Interviewer: How does a nanobody grip a surface that mixes hydrophobic side chains, charges and open backbone groups, each needing a different partner? That is the problem at this site on a bacterial FCP1 homology domain-containing protein.

The target is: MNIFFDVDQTLLHSEATEWHLRPGVREVFECLKSMGHTLYIWTASGEMHARRLVDRYDLHDLVSGCFDKDPVTAPLLPDIVVDDDEFLVEKYTGFLVEQYRVPNPSDRELYRALDYIKSGAIQNF

The starting nanobody is: QLQLVESGGGLVQAGGSMRLSCAASRNIRGYLMGWHRQAPGKQRELVAKISLVVANYADSVKGRFTISRDNTKNTVYLQMNSLKVEDTAVYYCAAKRPNSVTIYWGQGTQVTVSS

Computed backbone of the complex, before any changes:
Amino acid sequence: MNIFFDVDQTLLHSEATEWHLRPGVREVFECLKSMGHTLYIWTASGEMHARRLVDRYDLHDLVSGCFDKDPVTAPLLPDIVVDDDEFLVEKYTGFLVEQYRVPNPSDRELYRALDYIKSGAIQNF
Amino acid sequence: QLQLVESGGGLVQAGGSMRLSCAASRNIRGYLMGWHRQAPGKQRELVAKISLVVANYADSVKGRFTISRDNTKNTVYLQMNSLKVEDTAVYYCAAKRPNSVTIYWGQGTQVTVSS
């Protein structure tokens, strides 16, 4: 399945120009890719913001594309959305994460998203 | 709790069309909605599902079936065209919310396609 991750408050907390990646991004992406999923990153802040995340954290081996959250310009539709925005999760289906508002080494929201996808709750619906 | 009631099933000749309806007991906004079917001696299988804007179909029904929803009427539809004998099954409406593993099921409606 094609899985789309939001950037801001989903994968990343940023304050001014300082970036704080959410715990578990690489591990969760590796697991989802090993299951045969294709991973994308998209953001309302523009395609280049998503590319900078991939570059900064060396995620090229795991991420198949970066897009703007513009349904007119998006080249494909998501099968699953992982996002802090309830509307987008309802619009496309997926998993709603709590907003990543401050650095938190104990945050496990991406692992909860992984567990939910692994359970087959979306696929078996 | 969310209750789902299917209607519109019956007997239809192969090549014909039929429209199923699923009435929900309350607001379906925010629910992933779906149609599943179970043929005699087979496991229940997904036919079609729809979020707010994205529809997905089983390969066996692509191009023949269309799922739609009307959130103002709390109703989901399955338009079935070019029906085949192998489409004979009990059709179930289903609903779930994001992050939930709980699925709400209707009681089902029989669709019988005769040759």

Designer: Every structure and every effect on binding here is computed, not measured. Numbering runs sequentially along each chain, without an antibody scheme.

Interviewer: Is the mutant with Leu32→Ile and Gly34→Met, in CDR1, predicted to be the better binder?

Designer: No, it is predicted to be far worse. Originally, binder Leu32 rests against target Thr93 and Phe125, and Gly34 grazes that ring. The mutant has no reliable placement, so crowding is only a guess, and neither edit can be blamed alone.

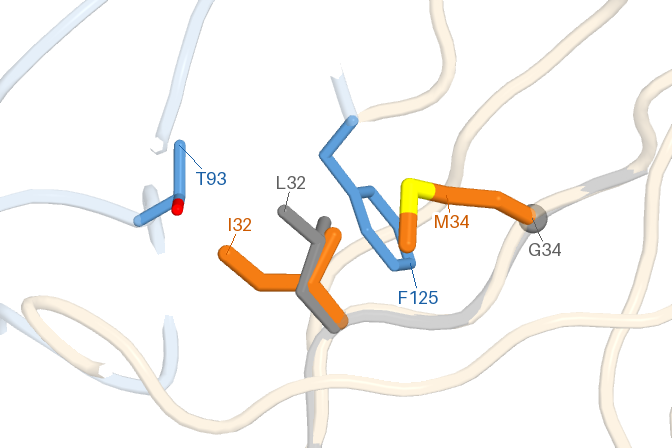
Leu32→Ile and Gly34→Met overlaid on the earlier pose, with old side chains gray, new ones orange, and target Thr93 and Phe125 blue. In every panel, a dashed line is a polar contact in that particular model; the discussion ignores those that don't recur across predictions.

Interviewer: Assume Gly34→Ile comes with Asn99→Asp in CDR3. Is binding predicted to drop?

Designer: Yes, sharply, with no dependable pose. Binder Asn99 normally lies against target Phe95 and Leu96, hydrogen-bonding to the latter's backbone. Aspartate lacks the amide donor, though bulk at 34 could also be responsible.

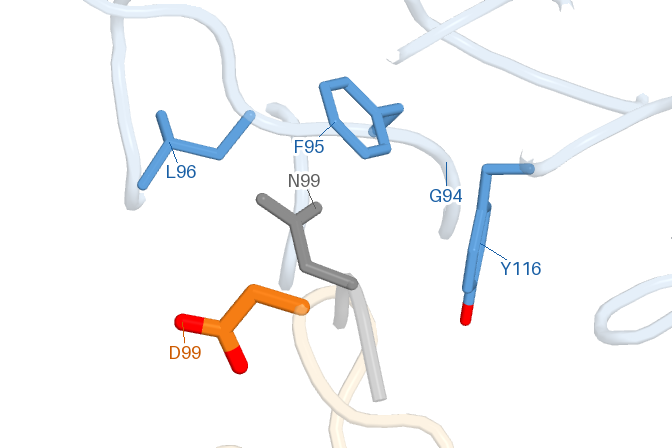
Asn99→Asp overlaid on the earlier pose, near target Phe95 and Leu96.

Interviewer: Could Val53→Leu in CDR2, with Arg97→Lys in CDR3, weaken the interaction?

Designer: Unlikely; they are predicted to strengthen it. Leu53 keeps contact with target Lys91 and adds a hydrogen bond between their backbones. Yet position 97 loses its salt bridges to target Glu86 and Glu90, and binder Lys49 its hydrogen bond to target Ile122, so the contacts only partly explain the gain. Both edits carry forward.

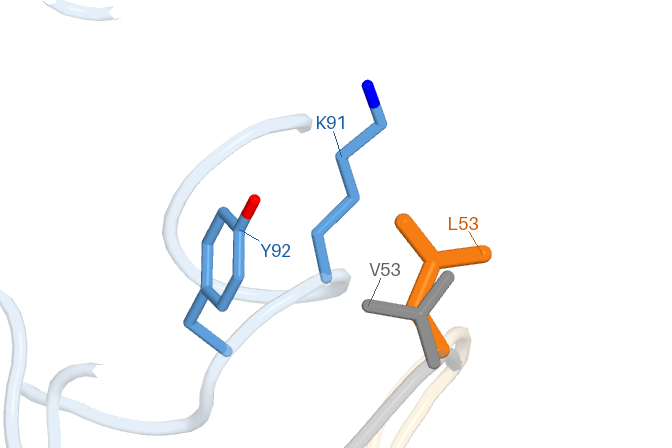
Val53→Leu beside target Lys91 and Tyr92.

Interviewer: With Ser51→Glu in CDR2 and Ser100→Lys in CDR3, does it still hold on as well?

Designer: No, the predicted hold is much poorer and the placement uncertain. Binder Ser51 hydrogen-bonds to target Lys91's backbone, and Ser100's backbone to target Tyr116. Long, charged replacements may not fit such close approaches.

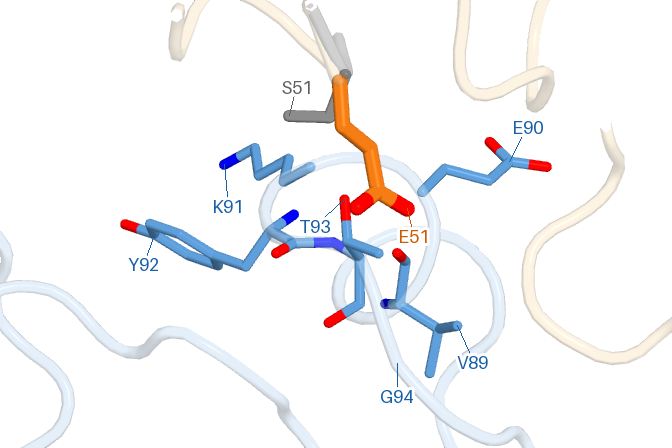
Ser51→Glu overlaid on the earlier pose, near target Glu90, Lys91 and Tyr92.

Interviewer: Is Leu32→Ser with Gly34→Ile predicted to bind better?

Designer: No, far worse, and no trustworthy pose emerges. Serine removes hydrophobic surface that meets target Phe125, while isoleucine adds bulk beside the same ring. Either might disturb the fit.

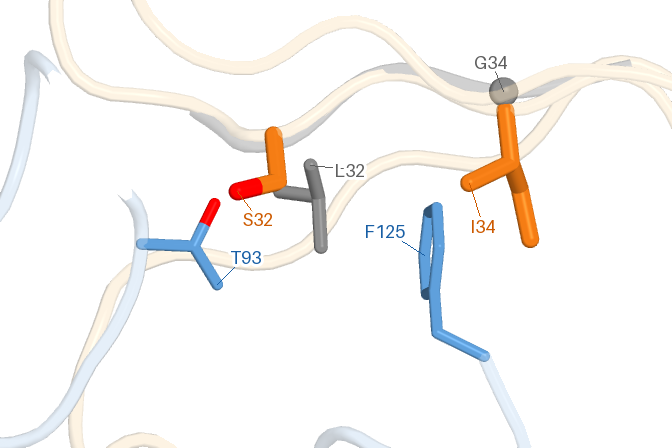
Leu32→Ser and Gly34→Ile overlaid on the earlier pose, near target Thr93 and Phe125.

Interviewer: Suppose Lys97→Asn is introduced. Does predicted binding fall?

Designer: Yes, it falls. Both residues only brush target Tyr116, so the contacts don't explain why. Lysine stays.

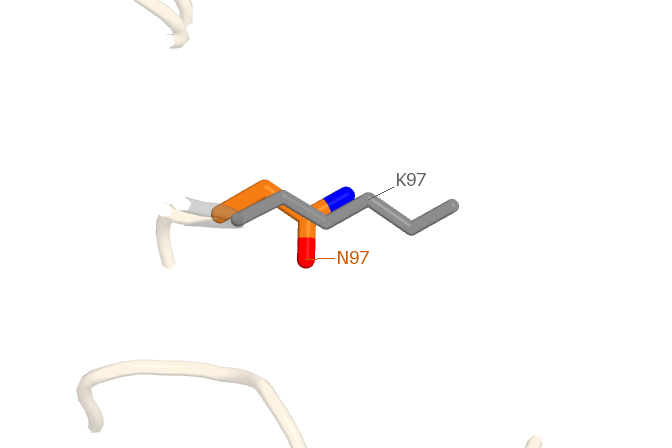
Lys97→Asn, with no target residue close enough to draw.

Interviewer: Could Leu32→Val alone weaken the interaction?

Designer: Yes, it is expected to weaken it greatly, leaving no convincing pose. Valine is hydrophobic but shorter, and branches nearer the backbone, so leucine's reach toward target Phe125 may matter.

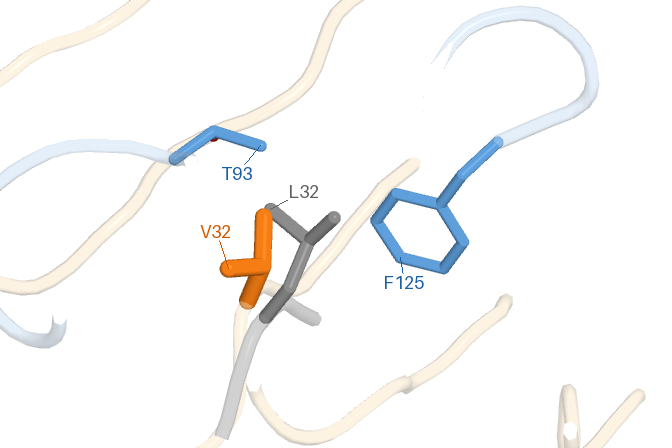
Leu32→Val near target Thr93 and Phe125.

Interviewer: Does the Lys96→Leu mutant, in CDR3, hold on as well as before?

Designer: Yes, and it is predicted to hold better. The binder's lysine hydrogen-bonds to target Tyr116 and touches Ala121 and Phe125. Leucine gives up the bond, keeps the other two contacts and adds target Ile122. A nonpolar side chain probably suits this greasy patch better than a charge. It joins the best design so far.

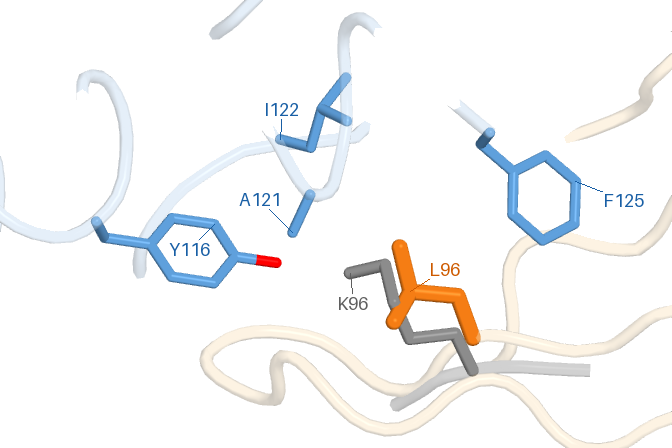
Lys96→Leu among target Tyr116, Ala121, Ile122 and Phe125.

Interviewer: Is Val101→Pro, in CDR3, predicted to improve on that?

Designer: No, it is predicted to be comparable. Proline keeps target Tyr116 but loses Ala121, while binder Arg29 and Leu32 pick up target Glu90 and Thr93, respectively. These shifts may cancel. Valine stays.

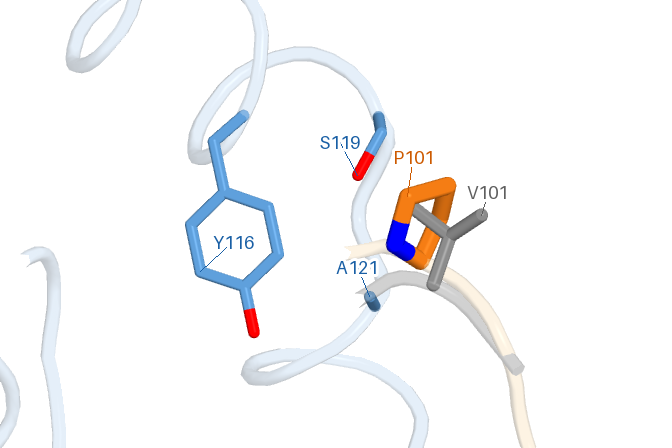
Val101→Pro near target Tyr116, Ser119 and Ala121.

Interviewer: Assume Gly34→Pro by itself. Is binding predicted to drop?

Designer: Yes, steeply. Proline makes fuller contact with target Phe125 than glycine does, but binder Lys49 loses its own contact with the ring. The position may need glycine's small size or backbone freedom.

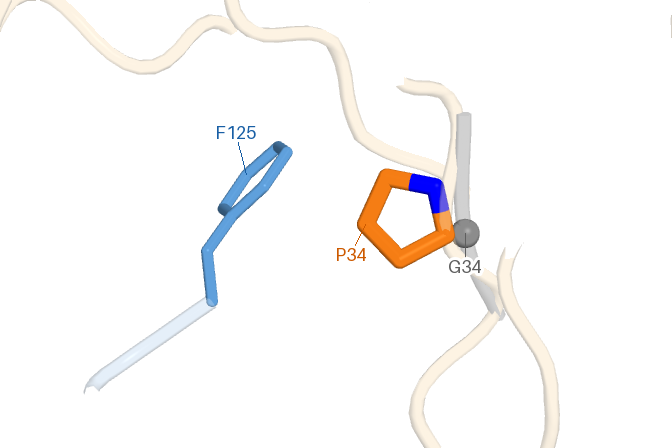
Gly34→Pro beside target Phe125.

Interviewer: Could Asn99→Trp and Ile103→Phe, both in CDR3, weaken binding?

Designer: Yes, modelled binding weakens. Both keep their neighbours, with Trp99 adding target Val89 and Phe103 reaching beyond target Phe125 to Ala121 and Asn124. However, the hydrogen bond to target Leu96's backbone disappears, and binder Val101 leaves target Tyr116. The extra bulk apparently fails to repay those losses.

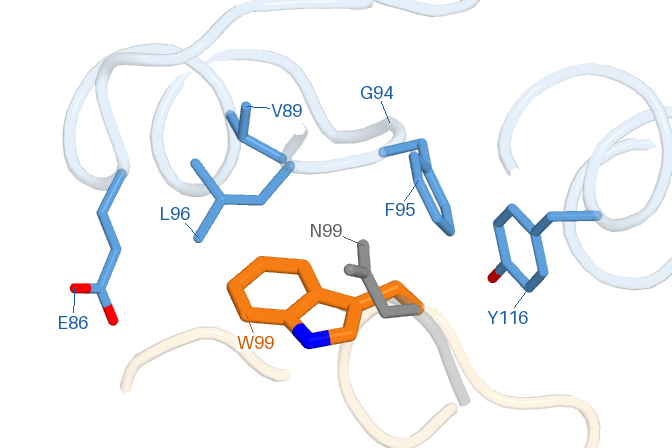
Asn99→Trp near target Val89, Phe95 and Leu96.

Interviewer: With only Leu32→Ile, does the nanobody hold on as well?

Designer: No, it is predicted to hold less well. Isoleucine retains target Phe125 and even adds Thr93, so the contacts don't account for the decline. As with valine, branching near the backbone may fit poorly.

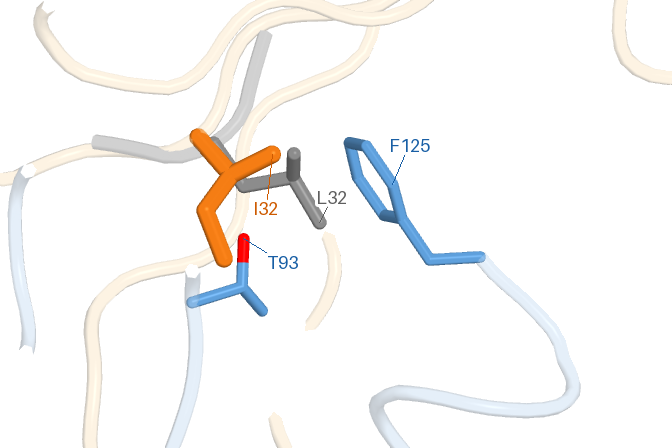
Leu32→Ile beside target Thr93 and Phe125.

Interviewer: Is the mutant with Leu53→Glu in CDR2 and Pro98→Leu in CDR3 predicted to bind better?

Designer: Yes, it is. Glu53 still lies along target Lys91 and now forms a salt bridge with it. Leu98 keeps proline's contact with target Val89 and reaches target Leu96, while binder Arg29 gains target Glu90. Charge pairing and added hydrophobic burial may both help, though their shares can't be separated. Both edits carry forward.

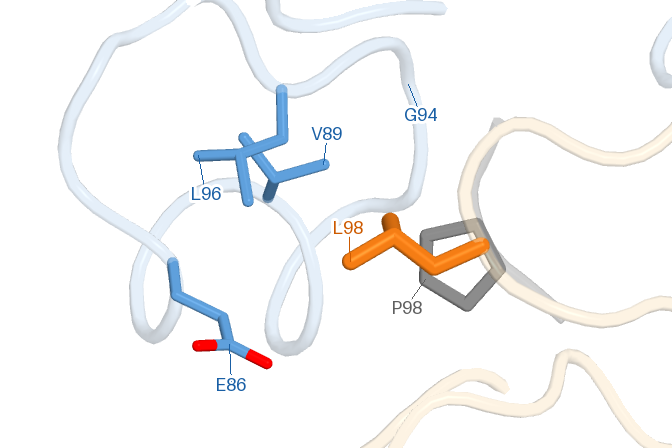
Pro98→Leu near target Val89 and Leu96.

Interviewer: Suppose Lys97→Val and Asn99→Val come together. Is a drop predicted?

Designer: Yes, a large one. Neither valine keeps a stable contact, so the hydrogen bond to target Leu96 goes. Binder Leu98 leaves target Val89 and Leu96, and its backbone bonds to target Tyr116 in place of binder Ser100's. This suggests the loop shifts.

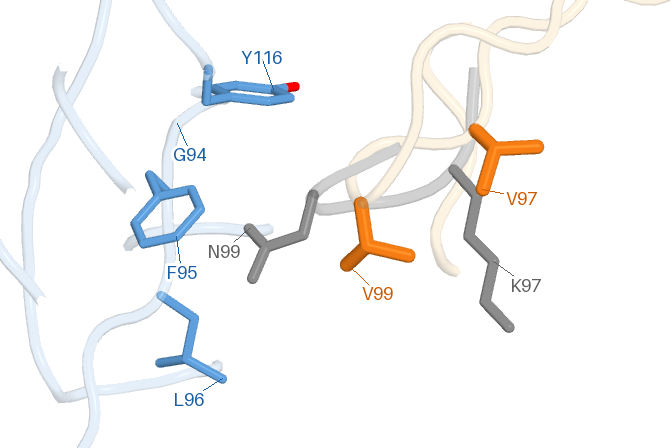
Lys97→Val and Asn99→Val with target Phe95, Leu96 and Tyr116.

Interviewer: Could the binder's Leu96→Asn weaken the interaction?

Designer: Yes, the prediction is much weaker binding. Asparagine restores a hydrogen bond to target Tyr116 and keeps Phe125, which binder Leu46 now also touches, but it loses target Ala121 and Ile122. As with lysine, the polar bond seems worth less than nonpolar coverage.

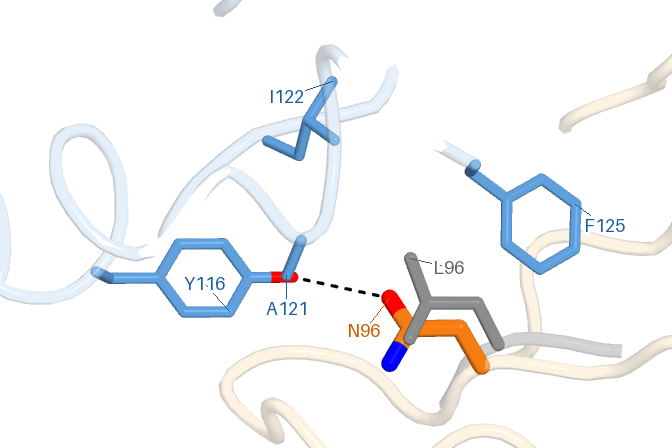
Binder Leu96→Asn among target Tyr116, Ala121, Ile122 and Phe125.

Interviewer: With Ala94→Val, at the base of CDR3, does it hold on as well?

Designer: Yes, about as well, by prediction. Either side chain meets target Phe125, and the added bulk brings no new partner. Alanine stays.

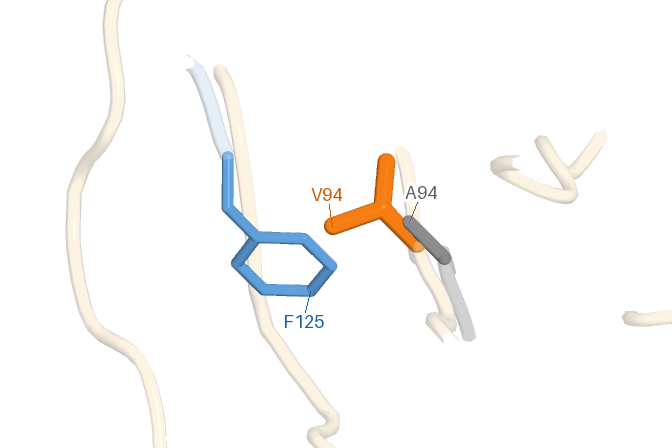
Ala94→Val beside target Phe125.

Interviewer: Which design comes out best overall?

Designer: The one carrying Val53→Glu, Lys96→Leu, Arg97→Lys and Pro98→Leu relative to the start. It is predicted to bind far better than the starting nanobody, with a confidently modelled interface.

Its sequence is: QLQLVESGGGLVQAGGSMRLSCAASRNIRGYLMGWHRQAPGKQRELVAKISLEVANYADSVKGRFTISRDNTKNTVYLQMNSLKVEDTAVYYCAALKLNSVTIYWGQGTQVTVSS

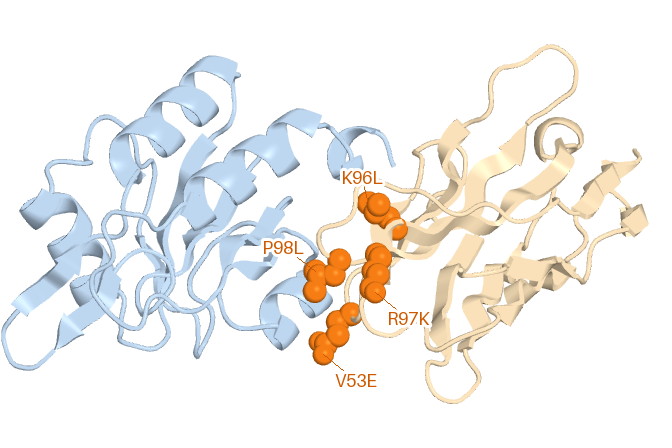
The final complex, with the target pale blue, the binder pale orange, and side chains that differ from the start as orange spheres.

Interviewer: What does this target want from a binder?

Designer: The predictions favor a largely nonpolar cradle for target Phe125, formed by binder Leu32, Lys49, Ala94, Leu96 and Ile103. Leucine is preferred at 32, and also at 96, where it covers target Ala121 and Ile122. Alanine or valine serves at 94.

Along the target's Phe95 and Leu96, they favor hydrophobic binder Leu98 beside Asn99, with its hydrogen bond to the target backbone. Binder Ser100 and Val101 engage target Tyr116. At the target's charged helix, they favor small Ser51, nonpolar Leu52 and Val54, and opposite charges, pairing binder Glu53 with target Lys91 and binder Arg29 with target Glu90.

They disfavor replacing binder Gly34, shortening or rebranching Leu32, polar residues at 96 and asparagine at 97. Mutants replacing Asn99, or putting long charged side chains at 51 and 100, also fare worse, though that evidence comes from paired edits.